# Tuning a nanobody against a stress-response A/B barrel protein

The target is a stress-response A/B barrel domain-containing protein from Betaproteobacteria.

Target sequence: MFVHLVLIRLKTGITRADPRVPAWEAKFAALKHECAGIVRFECGWNVTDRPIAYDFGIDMAFATHADLVAYGPHPAHQEVVALLREIAEWVICDYEAPDA

Starting nanobody, numbered sequentially along the chain: EVQLVESGGGLVQPGGSLRLSCAASGRGFSSLDMAWFRQAPGQEREFVAGILWENDRTLYADSVRGRFTNSRDNSKNTLYLQMNSLRAEDTAVYYCAAGYLESPSEIYRPEWFAYWGQGTLVTVSS

All structures and binding effects described here are computed predictions, not measurements.

## CDR3 and the target's helices

The first variant carries W112Y in the nanobody's CDR3, where the tryptophan rests against target G72. Predicted binding is essentially unchanged, so the starting design stays. The tyrosine only grazes target Q78, suggesting that the contact with G72 is dispensable.

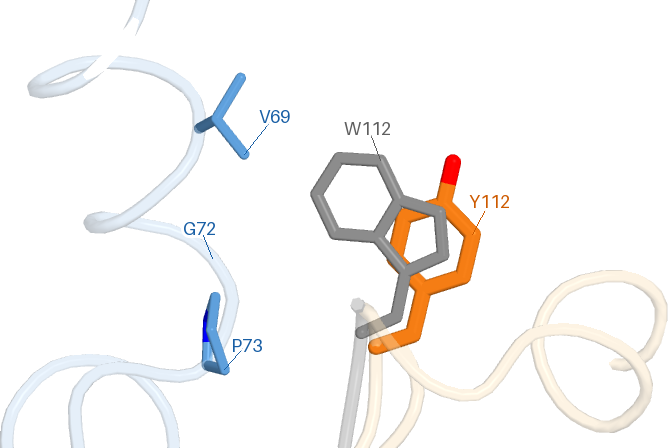
W112Y near target V69, G72 and P73, with the old side chain in gray, the new one in orange and target residues in blue. Each close-up shows one of several predicted models, with close polar atoms joined by dashes; a bond that most other predictions lack is treated as absent in the text.

Next, W112Y joins W53Y, Y100Q and E102Q. Binder W53 leans on target R85, Y100 lies across Q78, V81, A82 and R85, and E102 touches H77 and V81 while hydrogen-bonding to W90. Predicted affinity is far lower. No reliable complex emerges, so lost packing at position 100 is only one possible cause.

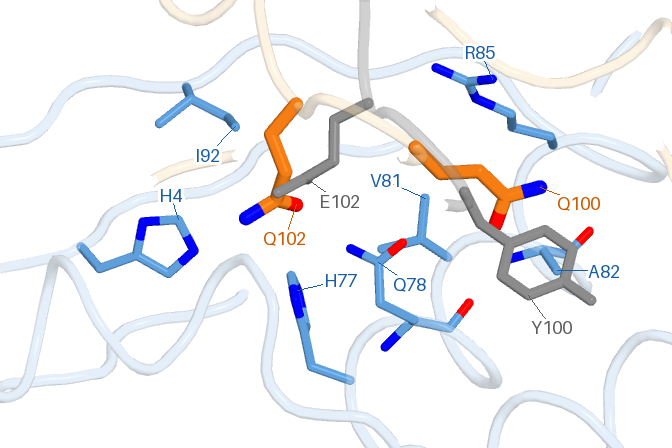
Y100Q and E102Q near target H77, Q78, V81 and R85.

## Around target R85 and Q78

S31E alters a CDR1 serine that forms a backbone hydrogen bond with target R85. Predicted binding is about the same, and the replacement is not kept. The bond survives, as backbone contacts often do, and the glutamate sits near the like-charged target E86 at no apparent net cost.

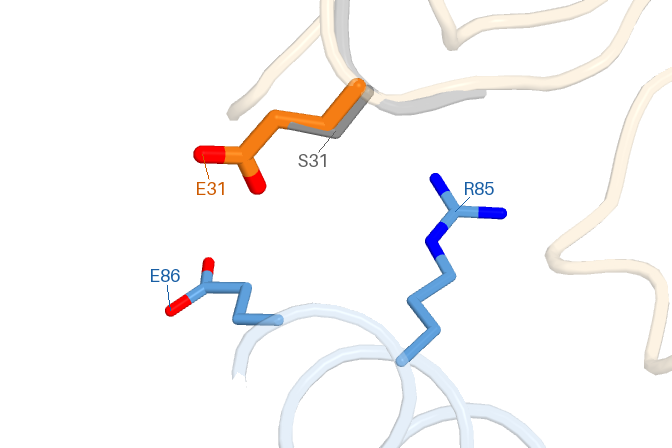
S31E beside target R85 and E86.

Another variant combines W53Y, G99Q, Y100N and L101Q. Binder W53 and Y100 both rest on target R85, while G99 brushes Q78 and L101 lightly meets V81 and R85. The calculation strongly disfavors it and cannot place the nanobody with confidence. A run of polar amides may be a poor match for the nonpolar V81 and A82.

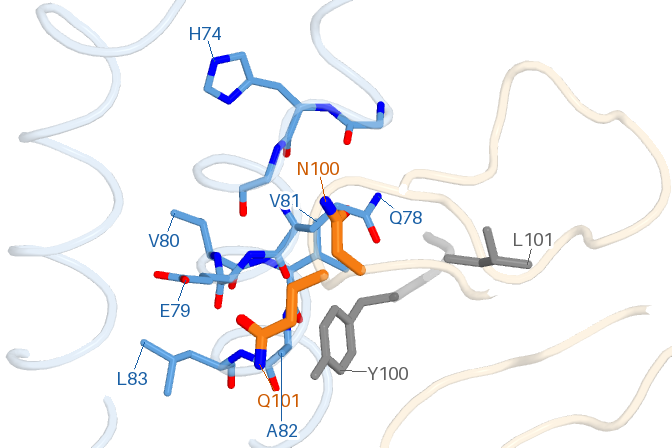
Y100N and L101Q overlaid on the earlier design's pose, near target Q78, V81 and A82.

G99R, Y100S, W112Y and A114V change the binder's G99, Y100 and A114 around target Q78, plus the tryptophan on G72. Together they are expected to reduce affinity sharply, and the binding geometry becomes uncertain. Serine may cover too little of the helix, or the larger residues at 99 and 114 may crowd it.

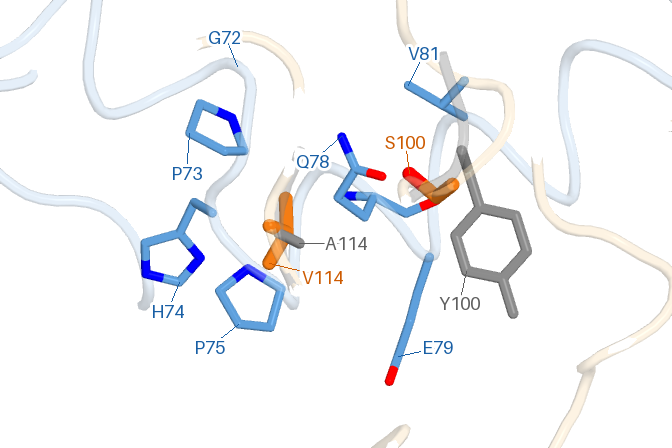
Y100S and A114V overlaid on the earlier design's pose, near target P73, Q78 and V81.

The next set is S31D, W53E, E102V and A114L. Binder S31 and W53 contact target R85, E102 hydrogen-bonds to W90, and A114 touches Q78. Predicted binding is greatly reduced, with no dependable structure to inspect. Valine has no hydrogen-bonding side chain and glutamate lacks tryptophan's broad face, so several losses could contribute.

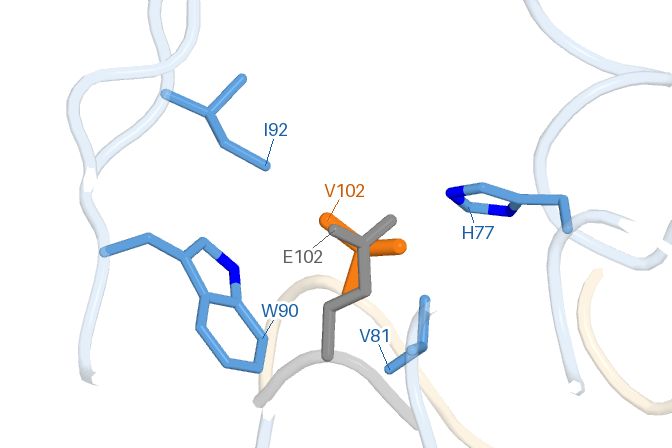
E102V among target H77, V81, W90 and I92.

Still on the starting design, a variant brings together Y100L, W112Y and Y115W. Binder Y100 spans the target helix from Q78 to R85, W112 meets G72, and Y115 just reaches P75. Predicted affinity is higher, making this the best design so far.

L100 keeps the tyrosine's packing partners and its backbone hydrogen bond to target Q78. W115 now rests on Q78, while Y112 skims P73. Nearby, binder L101 gains a backbone hydrogen bond to target R85, and E102 hydrogen-bonds to H77 and touches I92. Leucine may let the loop settle more snugly while tryptophan adds surface, but their contributions cannot be separated.

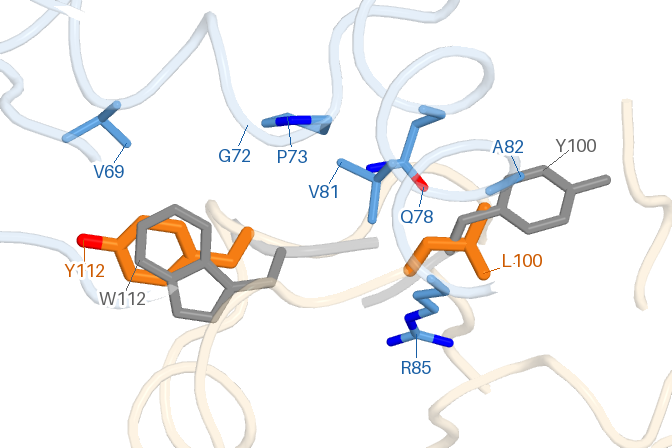
Y100L and W112Y with target P73, Q78, V81, A82 and R85.

L100I then swaps the leucine lying on target Q78, V81, A82 and R85 for its isomer. Predicted binding is reduced, so leucine stays. Isoleucine keeps the same partners, yet the newly gained contacts of binder L101 and E102 disappear. Branching closer to the backbone probably nudges these neighbors out of position.

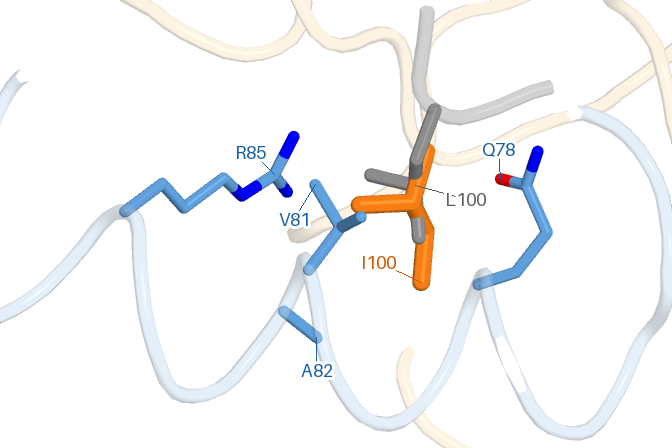
L100I against target Q78, V81, A82 and R85.

## Target P73 and the strands

F113M replaces a CDR3 phenylalanine that makes only glancing contact with target P73. It is expected to enhance affinity and is carried forward. Methionine touches P73 just as lightly, but binder Y112 now rests on target V69. Binder E102 also trades its contact with V81 for a hydrogen bond to H4 and a backbone hydrogen bond to W90, both in target strands. The benefit seems indirect, perhaps because a flexible side chain lets the loop rearrange.

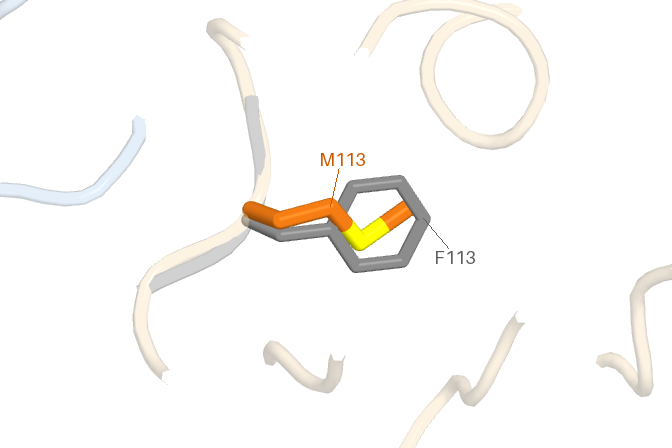
F113M, with no target residue close enough to be drawn.

E54K and R57T in CDR2 arrive with P104E and R109D in CDR3, all at positions without steady target contact. Predicted binding is improved, and all four enter the best design so far. Only K54 engages the target, forming a salt bridge with E89. Offering a positive charge to this acidic residue is a plausible explanation, though E54K is not tested alone.

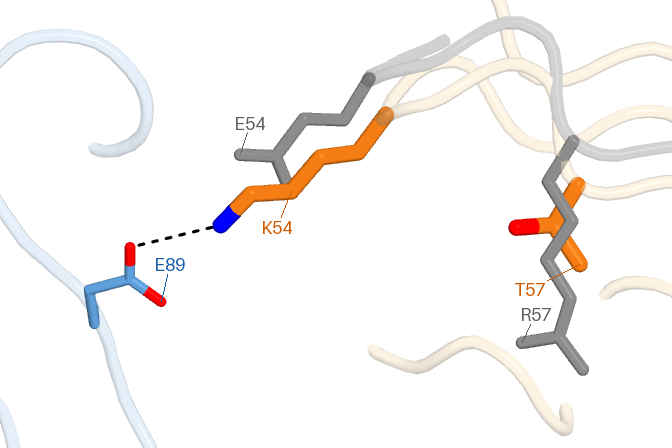
E54K and R57T with target E89.

## The contacts at target V69 and R85

D33R, E111K and Y112N alter binder D33, which forms a salt bridge with target R85, and the pair of residues resting on V69. Predicted affinity is much lower, and no trustworthy pose is found. Arginine at 33 would face a like charge, and the other replacements may loosen the hold on V69.

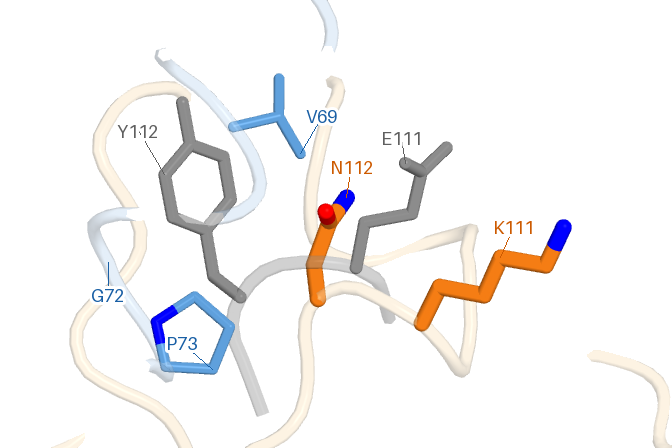
Y112N and E111K near target V69, G72 and P73.

Y112I changes only the tyrosine on target V69. It is strongly disfavored by the calculation. Isoleucine still reaches V69, but binder E102 loses its packing against target W90. Since tryptophan and tyrosine perform alike in the starting design, an aromatic ring here may help support the loop's shape.

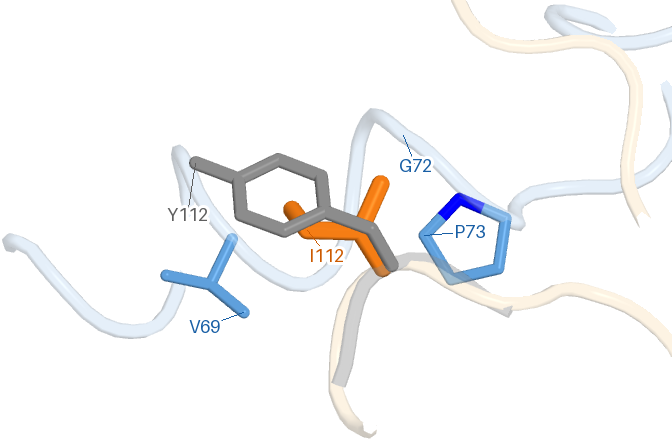
Y112I beside target V69, G72 and P73.

D33N, L100P and A114G affect the salt bridge to target R85, the leucine along the helix, and the alanine now touching P73 and Q78. Predicted binding is heavily reduced, leaving the new contacts unresolved. Asparagine removes a charge, proline restricts the backbone and glycine gives up a methyl group; any of these could matter.

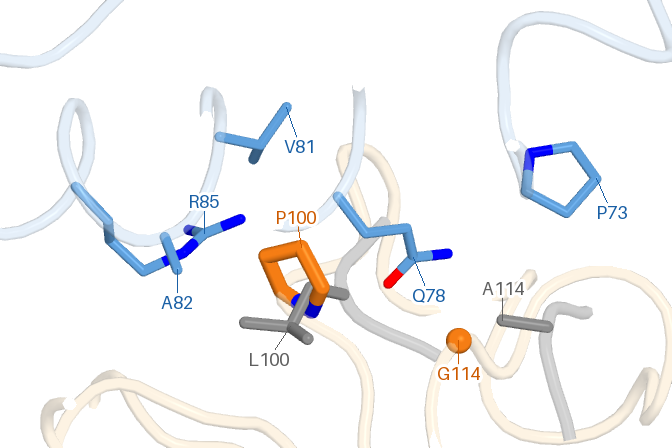
L100P and A114G with target P73, Q78, V81, A82 and R85.

D33G, E111F and Y112R revisit the salt bridge to target R85 and the pair on V69. The combination is expected to reduce affinity greatly and yields no convincing complex. Losing both the acid at 33 and the ring at 112 is a likely reason.

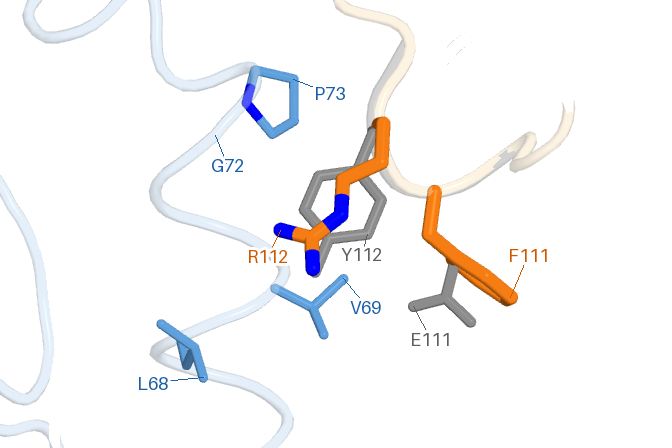
Y112R and E111F near target L68, V69, G72 and P73.

## From target R85 toward Q78 and W90

Another variant carries D33Y, L100Y, S103D and A114G. Binder D33 pairs with target R85, L100 and A114 meet Q78, and S103 grazes I92. Predicted affinity is far lower, and the nanobody's placement is unclear. The starting design accommodates tyrosine at 100, so suspicion falls more on the other replacements, especially the loss of D33.

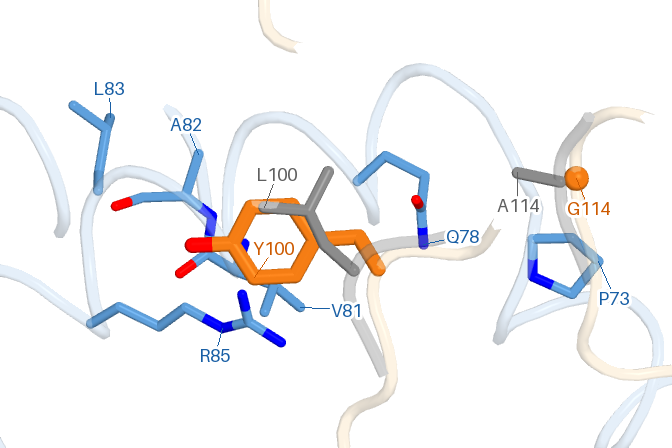
L100Y and A114G overlaid on the earlier design's pose, near target P73, Q78, V81 and R85.

S31N, D33A and E102D change the CDR1 partners of target R85 and the glutamate that reaches H4, H77, W90 and I92. The calculation strongly disfavors this variant and gives no reliable arrangement. Alanine cannot form the salt bridge, and aspartate may be too short to reach the histidines.

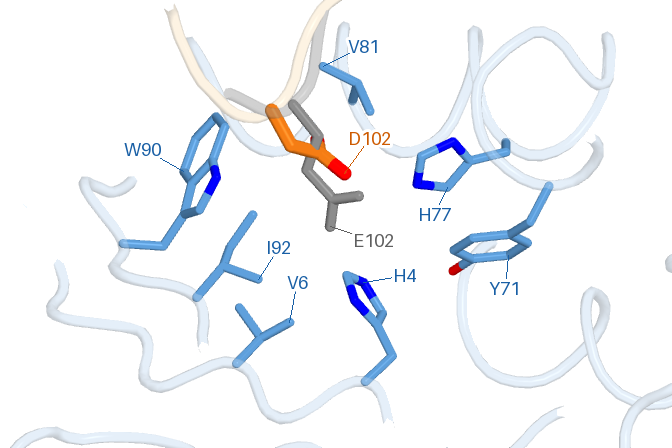
E102D overlaid on the earlier design's pose, among target H4, H77, W90 and I92.

## The whole interface

The best design overall carries E54K, R57T, Y100L, P104E, R109D, W112Y, F113M and Y115W. Its predicted affinity is far higher than that of the start. The complex is modelled confidently and also shows a salt bridge between binder R27 and target E79.

Final sequence: EVQLVESGGGLVQPGGSLRLSCAASGRGFSSLDMAWFRQAPGQEREFVAGILWKNDTTLYADSVRGRFTNSRDNSKNTLYLQMNSLRAEDTAVYYCAAGLLESESEIYDPEYMAWWGQGTLVTVSS

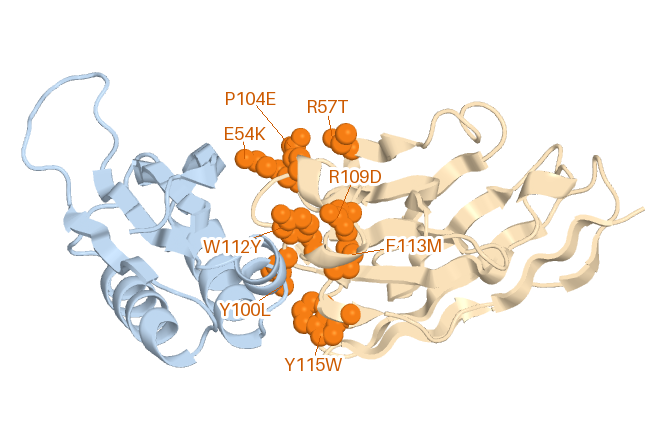
The final complex, with the target in pale blue, the binder in pale orange and side chains that differ from the start as orange spheres.

The predictions favor a binder whose CDR3 covers the target helix from Q78 to R85 and reaches the neighboring strands. Leucine suits binder position 100, with a long, hydrogen-bonding glutamate at 102 for target H4, H77 and W90. An aromatic residue at 112 and methionine at 113 appear to support that fit, while alanine at 114 and tryptophan at 115 are compatible with the surface around Q78. Around this core, the favored design sets binder D33 and W53 against target R85, and K54 against E89.

The clearest things to avoid are isoleucine at 100 or 112, each of which keeps its own contacts but disturbs others. Polar residues or proline at 100, and replacements of D33, W53 or E102, also look risky, although that evidence comes only from variants with several changes.